# Editing a minibinder against Cas2

How can a small protein grip a surface where acidic side chains lie among exposed hydrophobic groups? Carboxylates need polar partners to replace the water they give up, while their greasy neighbours need cover. That was the problem posed by this site on Cas2, a CRISPR-associated endoribonuclease from Methanosarcina siciliae.

Target sequence: MFLWLVYDITDNNLRNRVSEKCLDFGLSRFQKSVFFGELDPEKMNGLADEIEQLLDHEERTEEDSVLLSPVCMACLGKRLVIGKDFNPETYAEKECLFIAE

Starting minibinder, 93 residues: GFNLEESISMMKKIYKILKESVDKAYKKHKSIKDFEKDLKDILKEKLGKDFDVKVNKIKLKNYTFFVIRVKVGDNIFRFKYKPDKNKLFARKQ

Predicted structure:
Amino acid sequence: MFLWLVYDITDNNLRNRVSEKCLDFGLSRFQKSVFFGELDPEKMNGLADEIEQLLDHEERTEEDSVLLSPVCMACLGKRLVIGKDFNPETYAEKECLFIAE
Amino acid sequence: GFNLEESISMMKKIYKILKESVDKAYKKHKSIKDFEKDLKDILKEKLGKDFDVKVNKIKLKNYTFFVIRVKVGDNIFRFKYKPDKNKLFARKQ
């Protein structure tokens, strides 16, 4: 399942910890505050839970937010891109990992 | 930092060392901190440099995996480790 993750977080340390969680779960940075990639439902829910725990504990403001939005391949196919295009399949989990043999 | 070729070369070196060592280090230690330190010491012995190593356990409802972060200067290399079958994957940068 592909998803967009978008955040707006005021505190620099908290923002960095959220981005590190995104990277650990296998998402790729798409823009400064935008991550994109493929996660199974357990990973998606797990990532949301861990981010919620980070936001509940410390340096959060009431204006901080994180959005996780699943997107299907049909919807991705209808995308309009202004500027440099991208190939969603290069963000698939298997395309983001390798085994050096 | 590294240029692209140097980054790939360093990541491959770290991968090969971790691939040989991670299962024994994991089974030897009961805490994540001791596991981290062992991996750090192994990398220092094999590559002659102090690397910062962080191990994050990701526990989900039906499976668990580990992410090993190895920081070299400003670069962070990520490795996904699954102990059940001793599988290690390097993350593309």
């Amino acid at each position: 399942m592909f998803l967009w993750l978008v955040y707006d977080i005021t505190d620099n340390n908290l923002r960095n910890r959220v981005s590190e969680k995104c990277l650990d779960f296998g998402l790729s940075r798409f823009q400064k505050s935008v991550f994109f990639g493929e996660l199974d439902p357990e990973k998606m829910n797990g990532l949301a839970d861990e981010i919620e725990q980070l936001l509940d504990h410390e340096e959060r403001t009431e204006e901080d937010s994180v959005l996780l939005s699943p997107v299907c391949m049909a919807c991705l196919g209808k995308r309009l891109v202004i500027g440099k295009d991208f190939n969603p399949e290069t963000y698939a989990e298997k395309e983001c990992l390798f085994i050096a043999e | 930092g590294f240029n692209l070729e140097e980054s790939i070369s360093m990541m491959k070196k770290i991968y090969k060392i971790l691939k040989e060592s991670v299962d024994k280090a994991y089974k030897k230690h009961k805490s994540i901190k001791d596991f981290e330190k062992d991996l750090k010491d192994i990398l220092k012995e094999k590559l002659g440099k102090d690397f910062d190593v962080k191990v994050n356990k990701i526990k989900l409802k039906n499976y668990t995996f580990f992410v090993i972060r190895v920081k070299v200067g400003d670069n962070i290399f990520r490795f996904k480790y699954k102990p059940d079958k001793n599988k290690l994957f390097a993350r593309k940068q």

Nothing here was measured; every structure and outcome was computed. A script chose the edits, always in the binder, and each variant was compared with the parent sequence, the best design up to that point.

## Isoleucine 58 to leucine, arginine 69 to histidine, arginine 78 to glutamine

On the binder's strands, Ile58 lay against target Asp24 and Phe25, while Arg69 and Arg78 formed salt bridges with target Glu20 and Asp24. Judged against the parent sequence, these edits conferred greatly diminished predicted binding. No reliable pose emerged. Losing the charge pairs was a plausible cause, though no edit was isolated.

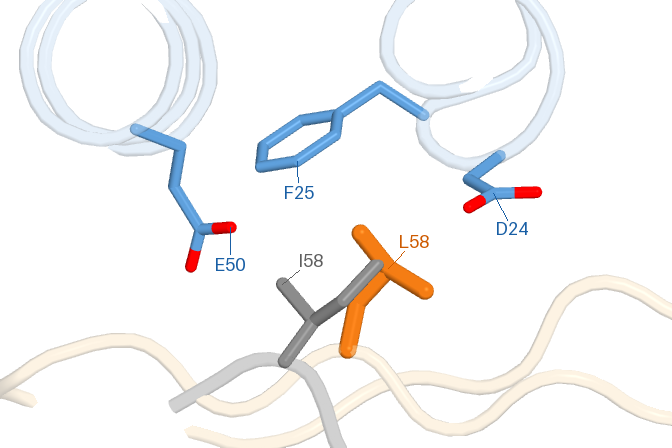
Isoleucine 58 to leucine, with the old side chain gray, the new one orange, and target Asp24, Phe25 and Glu50 blue. In every panel, a dashed line is a polar contact in that particular model; the description keeps to bonds found in a majority of the models.

## Lysine 61 to alanine, arginine 69 to glutamine, arginine 91 to tyrosine

The binder's loop residue Lys61 grazed target Glu42, and its Arg69 paired with the acids just mentioned. Its Arg91, in another loop, hydrogen-bonded to target Ser28 and the backbone of Leu23, Gly26 and Leu27. With these edits present, the modelled hold loosened sharply. The binder could not be placed with confidence, perhaps because so much positive charge had gone.

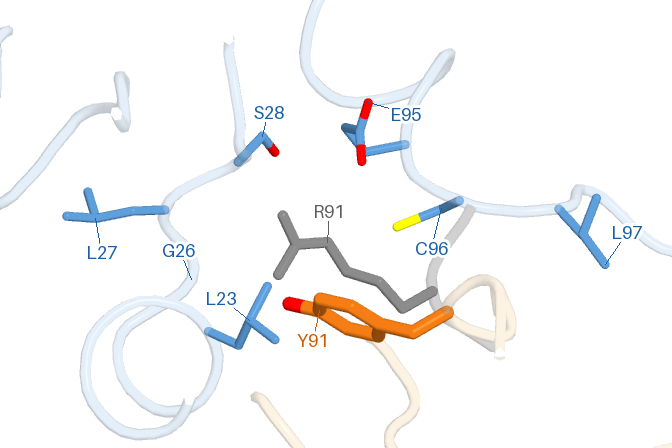
Arginine 91 to tyrosine, near target Leu23, Gly26, Leu27 and Ser28.

## Asparagine 62 to histidine, arginine 78 to tyrosine, arginine 91 to isoleucine

Binder Asn62 hydrogen-bonded from a loop to target Glu42, while the arginines held the target's acids and backbone. The model suggested that these edits left affinity far lower. In a shifted pose, binder His62 had no lasting contact, Tyr78 hydrogen-bonded to target Asp24 and the Glu20 backbone, and Ile91 rested on target Glu95. These neutral groups probably could not replace the original polar network.

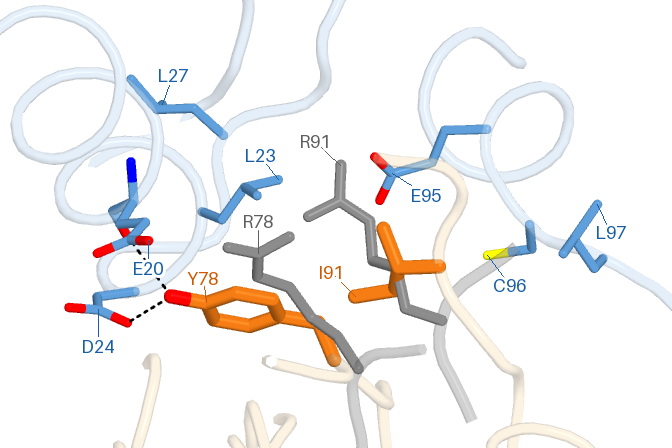
Arginine 91 to isoleucine and arginine 78 to tyrosine, with target Glu20, Asp24 and Glu95.

## Lysine 92 to asparagine

Near the binder's end, Lys92 lay along target Glu95 and Cys96, hydrogen-bonding to their backbone. With asparagine entered here, predicted affinity worsened. Asn92 only brushed target Cys96, and binder Ala90 lost its backbone bond to target Phe98. In this pose, the shorter side chain apparently lacked the reach.

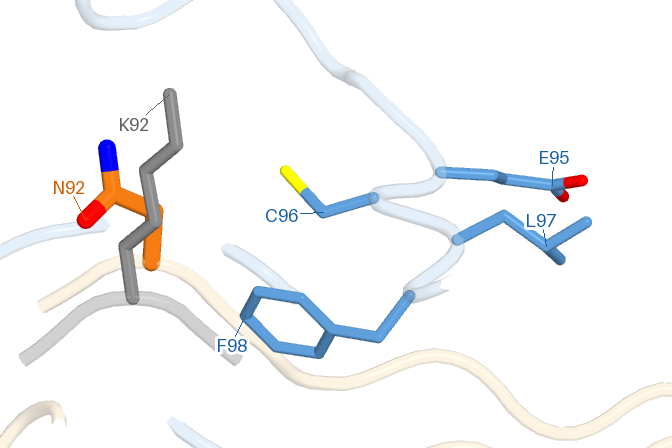
Lysine 92 to asparagine, beside target Glu95 through Phe98.

## Tyrosine 15 to histidine, tyrosine 63 to phenylalanine, phenylalanine 65 to aspartate

The binder's helical Tyr15 touched target Ile99 and Ala100, its loop Tyr63 hydrogen-bonded to target Asp40, and its strand Phe65 leaned on target Lys43. The edits appeared to impair predicted binding severely. His15 kept target Ala100, Phe63 merely skimmed target Glu42, and Asp65 found no stable partner. Lost packing and the missing Tyr63 hydroxyl may both have mattered.

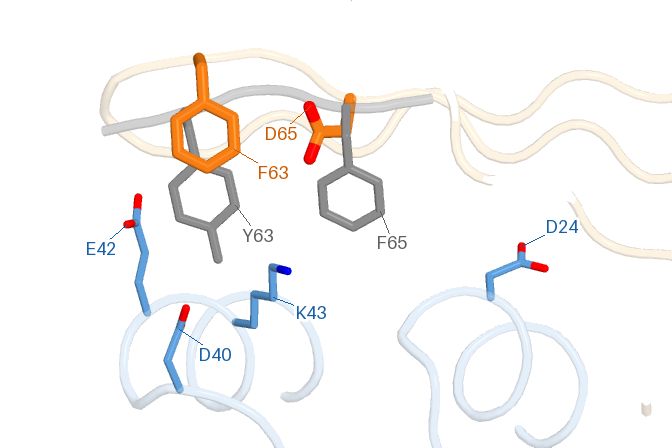
Tyrosine 63 to phenylalanine and phenylalanine 65 to aspartate, with target Asp40, Glu42 and Lys43.

## Tyrosine 15 to arginine

Here binder Tyr15, which covered Ile99 and Ala100 in the target's tail, changed alone. In the model, the arginine variant looked like a much worse binder than the parent sequence. The pose moved, and Arg15 scarcely reached target Cys96. A flexible, charged chain was probably a poor substitute for a ring against nonpolar residues.

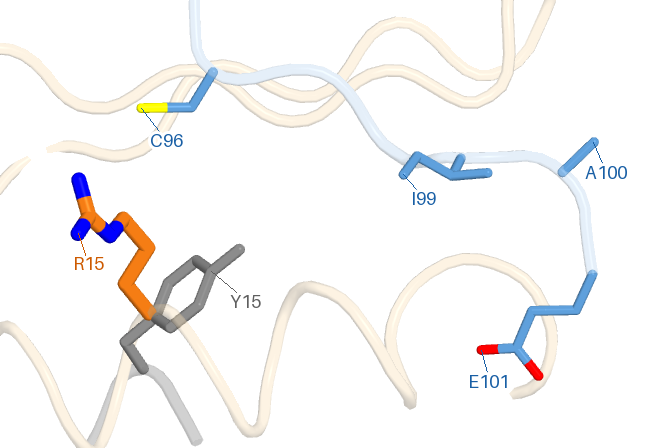
Tyrosine 15 to arginine, with target Cys96, Ile99 and Ala100.

## Tyrosine 15 to phenylalanine

This edit removed only the hydroxyl from the ring facing target Ile99 and Ala100. Compared with the parent sequence, it conferred diminished predicted binding. Phe15 met target Phe98 and Ile99, but binder Ala90 and Arg91 lost hydrogen bonds to the target backbone. Keeping the ring seemed to limit the damage, though the contacts did not explain the hydroxyl's role.

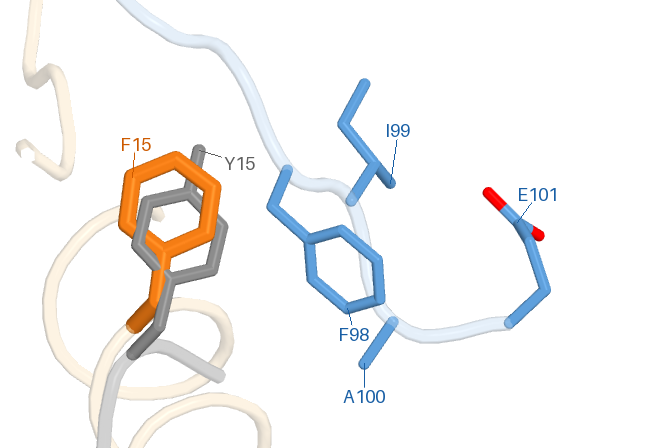
Tyrosine 15 to phenylalanine, beside target Phe98 through Glu101.

## Arginine 91 to lysine

Binder Arg91 bonded to target Ser28 and the nearby backbone, and this edit preserved its charge. With lysine present, the computed hold loosened. Lys91 still touched target Leu97 but hydrogen-bonded only to the Gly26 backbone. In this pose, arginine's fan of donors probably mattered beyond its charge.

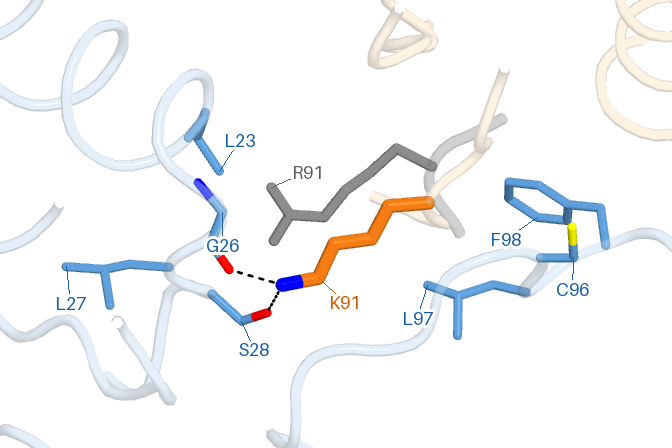
Arginine 91 to lysine, with target Leu23, Gly26, Ser28 and Leu97.

## Alanine 90 to glutamine

In the binder's terminal loop, Ala90 nestled against target Phe98, bonded backbone to backbone. The model suggested that glutamine left affinity much lower. No dependable pose was found; a longer side chain may have kept the backbones apart.

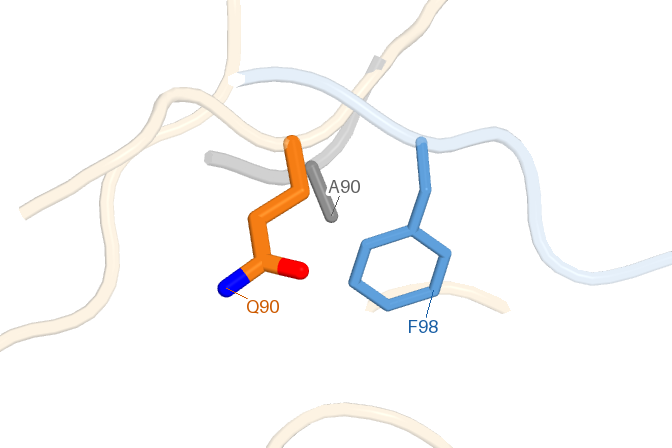
Alanine 90 to glutamine beside target Phe98, with the variant laid onto the parent's pose.

## Leucine 60 to arginine

The binder's loop residue Leu60 rested on target Glu42 and Lys43. Arginine went in, and predicted affinity worsened greatly. The placement became uncertain. Arginine might have paired with the glutamate, but it would also have put positive charge beside the lysine and sacrificed compact packing.

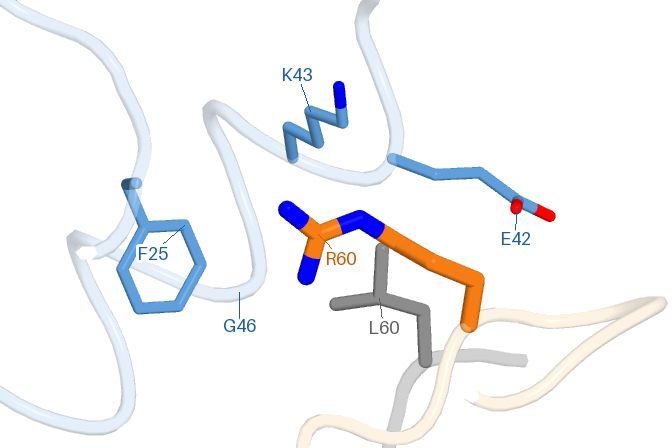
Leucine 60 to arginine, laid onto the parent's pose, near target Phe25, Glu42 and Lys43.

## Lysine 61 to glutamate

This edit reversed the charge of binder Lys61, which lightly touched target Glu42. It appeared to impair predicted binding. Glu61 bonded to that residue through its backbone, while binder Ala90 and Lys92 lost bonds to the target's tail. Added negative charge may have suited this acidic surface poorly.

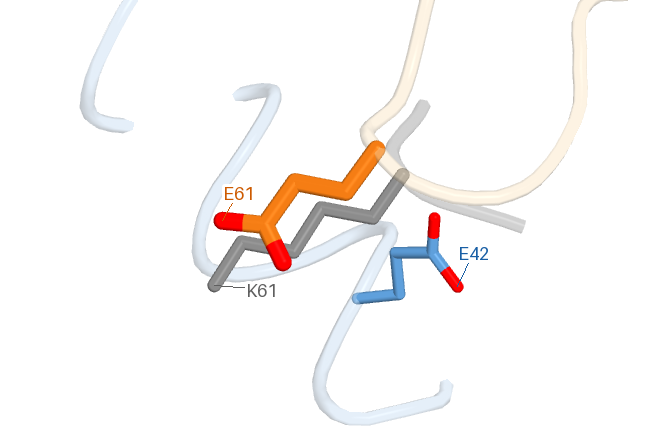
Lysine 61 to glutamate, beside target Glu42.

## Asparagine 62 to aspartate

Binder Asn62 hydrogen-bonded to target Glu42 through both backbone and side chain. The aspartate variant looked, in the prediction, like a far worse binder than the parent sequence. Asp62 kept the backbone bond but set one carboxylate beside another, and bonds to the target's tail were lost. Repulsion was a likely cost, at least in this parent.

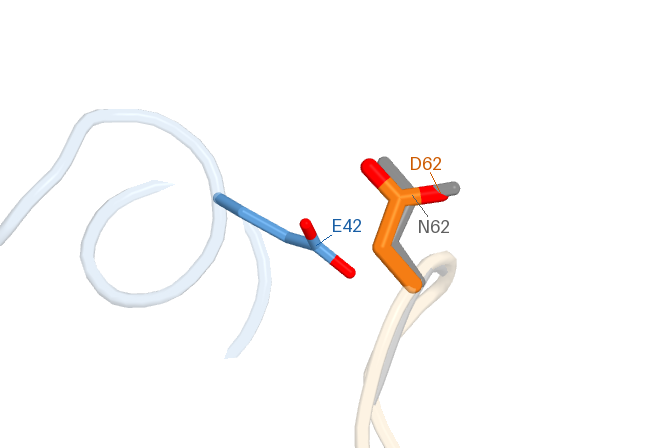
Asparagine 62 to aspartate, beside target Glu42.

## Asparagine 62 to tyrosine, arginine 78 to alanine, arginine 91 to methionine

These binder residues held, respectively, target Glu42, the Glu20 and Asp24 pair, and the backbone around Gly26. Against the parent sequence, the edits conferred sharply diminished computed binding. No convincing complex formed, plausibly because polar anchors vanished across the interface together.

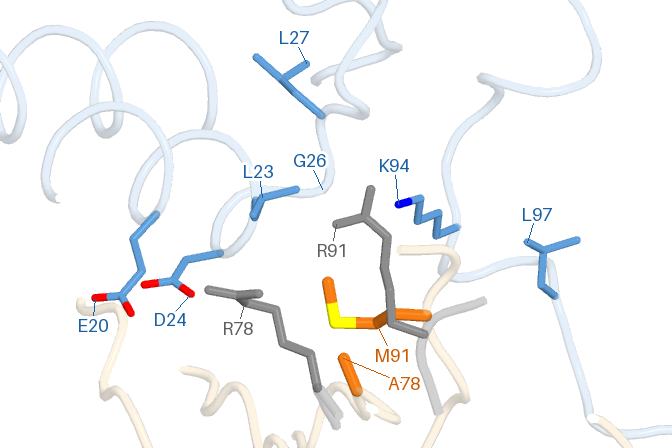
Arginine 91 to methionine and arginine 78 to alanine, with target Glu20, Asp24 and Gly26.

## Leucine 60 to serine, isoleucine 76 to histidine, alanine 90 to methionine

Binder Leu60 covered target Glu42 and Lys43, Ile76 on the third strand grazed target Glu20, and Ala90 adjoined target Phe98. With these edits present, the predicted hold loosened drastically. The pose was unresolved, so lost packing at position 60 and crowding at 90 remained only candidate causes.

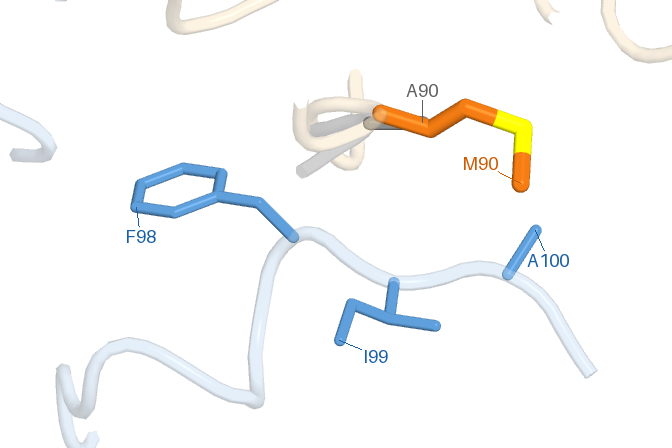
Alanine 90 to methionine, with target Phe98, Ile99 and Ala100.

## Leucine 60 to serine, lysine 61 to leucine, arginine 69 to leucine

Binder Leu60 and Lys61 sat by target Glu42, and binder Arg69 paired with target Glu20 and Asp24. The model suggested that these edits left affinity far lower. It offered no trustworthy pose, but serine would supply little packing, and leucine could form no salt bridge.

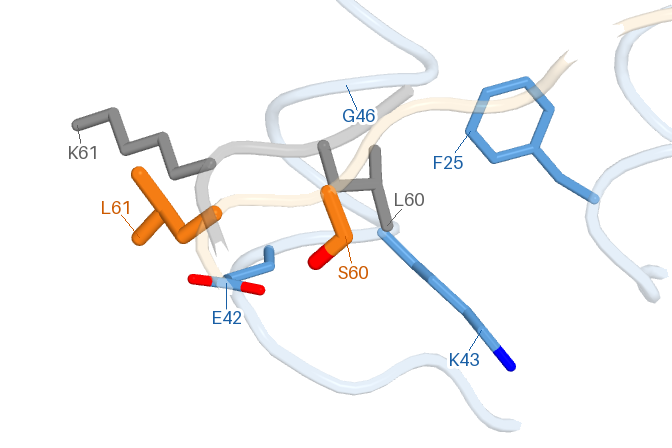
Leucine 60 to serine and lysine 61 to leucine, laid onto the parent's pose, near target Glu42 and Lys43.

## Lysine 61 to glutamine, phenylalanine 65 to tyrosine, leucine 88 to phenylalanine

Binder Lys61 skimmed target Glu42, Phe65 pressed on target Lys43, and Leu88, on the fourth strand, had no regular partner. This variant looked like a much worse binder in the model. It could not be placed reliably, and the contacts did not explain so large a loss.

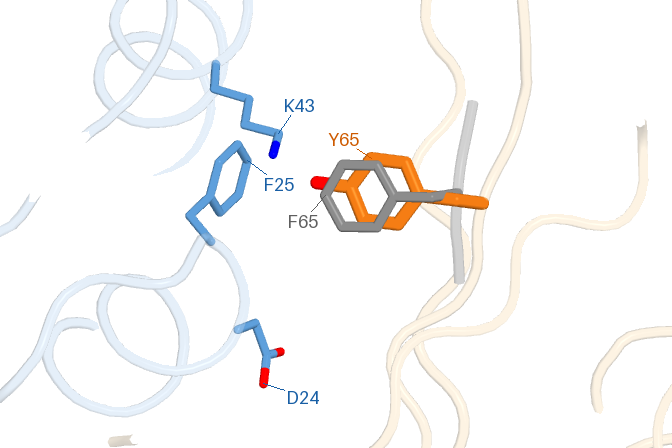
Phenylalanine 65 to tyrosine, laid onto the parent's pose, with target Asp24, Phe25 and Lys43.

## Lysine 80 to asparagine

On the binder's third strand, Lys80 formed a salt bridge with target Glu93 while lying close to target Lys43. Judged against the parent sequence, still the starting design, asparagine conferred improved predicted binding, and the edit was carried forward.

Asn80 hydrogen-bonded to target Lys43 and the Asp24 backbone, so a neutral amide had probably turned a repulsive neighbour into a partner. The pose also shifted. Binder Lys19 gained a salt bridge to target Glu95 and binder Phe65 reached target Phe25, while binder Asn56 and Ile58 released target Asp24.

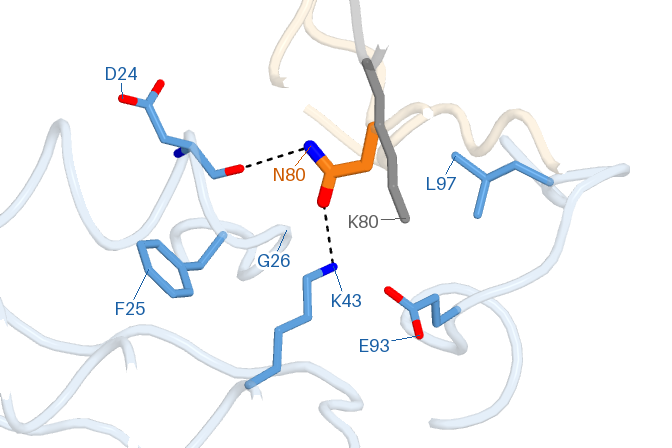
Lysine 80 to asparagine, with target Asp24, Lys43 and Glu93.

## Leucine 4 to lysine, isoleucine 58 to alanine, asparagine 86 to aspartate

In the new parent sequence, helical Leu4 brushed target Glu101, Ile58 lay on target Phe25, and strand residue Asn86 grazed target Glu95. With these edits present, the modelled hold loosened greatly. Lys4 and Asp86 made no lasting contact, Ala58 hardly reached target Phe25, and binder Leu88 lost its bond to target Glu95. Uncovering the phenylalanine may have contributed.

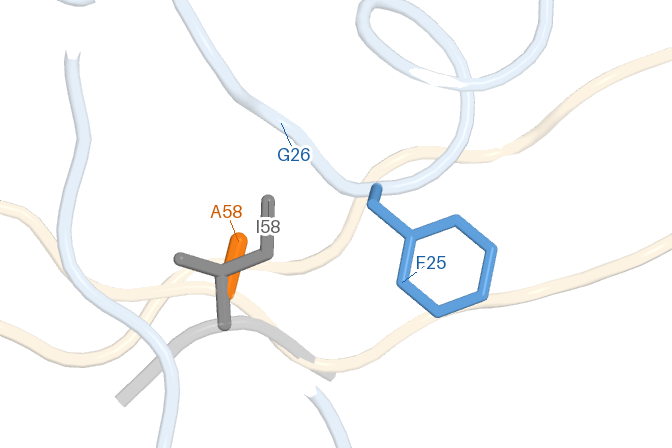
Isoleucine 58 to alanine near target Phe25 and Gly26, with the old binder laid onto the new pose.

## Asparagine 62 to aspartate, lysine 85 to threonine, lysine 92 to asparagine

Binder Asn62 still bonded to target Glu42, and loop residue Lys85 had no consistent partner. Binder Lys92 now touched target Ser28, Thr90 and Tyr91 and paired with Glu101. The edits went in, predicted affinity improved, and all were kept.

Asn92 settled against target Phe98 and Ile99, hydrogen-bonding to the latter's backbone. Binder Ile8 gained target Phe98, and binder Ala90 gained a backbone bond to target Glu95. Thr85 stayed clear, and Asp62 again faced a like charge. Recall that the edits at 62 and 92 had each fared worse alone. The pose that came with Asn80 may have changed their value, but no single edit could be credited.

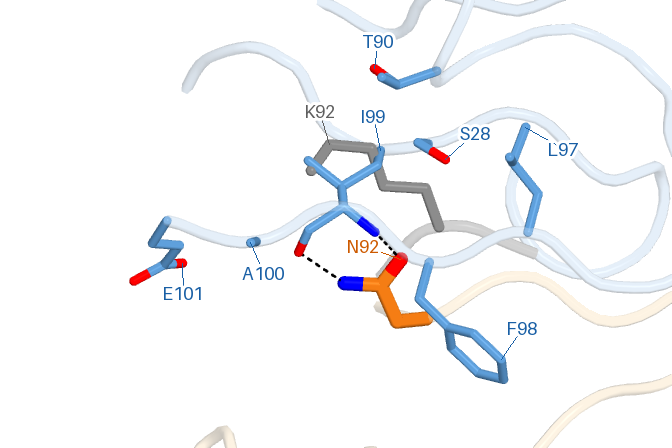
Lysine 92 to asparagine, with target Ser28, Phe98, Ile99 and Glu101.

## The resulting design and what this target wants

The best design overall carried asparagine 62 to aspartate, lysine 80 to asparagine, lysine 85 to threonine and lysine 92 to asparagine.

Final sequence: GFNLEESISMMKKIYKILKESVDKAYKKHKSIKDFEKDLKDILKEKLGKDFDVKVNKIKLKDYTFFVIRVKVGDNIFRFNYKPDTNKLFARNQ

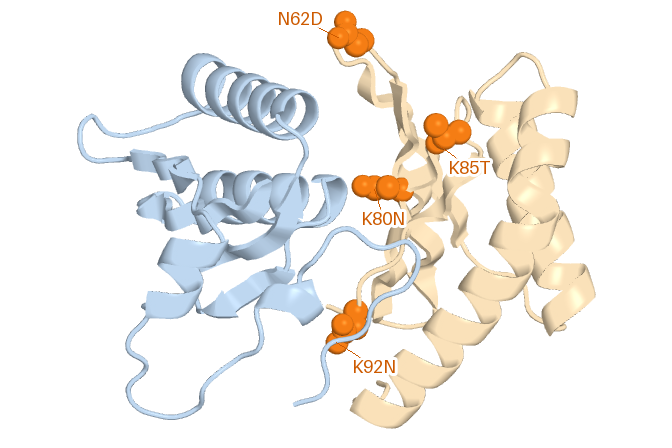
The final complex, with the target pale blue, the binder pale orange and the changed side chains as orange spheres.

The predictions favored arginines at binder positions 69 and 78, facing the target's Glu20 and Asp24 patch, although these were only changed alongside other residues. Beside target Lys43 they favored neutral groups: an amide at binder position 80 and leucine at 60. Combined edits also suggested keeping binder Ile58 and Phe65 over target Phe25, and binder Tyr63 at target Asp40.

Along the target's tail, the predictions favored tyrosine at binder position 15, a small alanine at 90 for backbone pairing, and arginine at 91, all tested in the starting design. They disfavored stripping the arginines, adding bulk at 90, or trading hydrophobic packing for charge. Aspartate at 62 and asparagine at 92 were favored only together with Asn80 and Thr85, so an edit rejected in one pose could deserve another look in the next.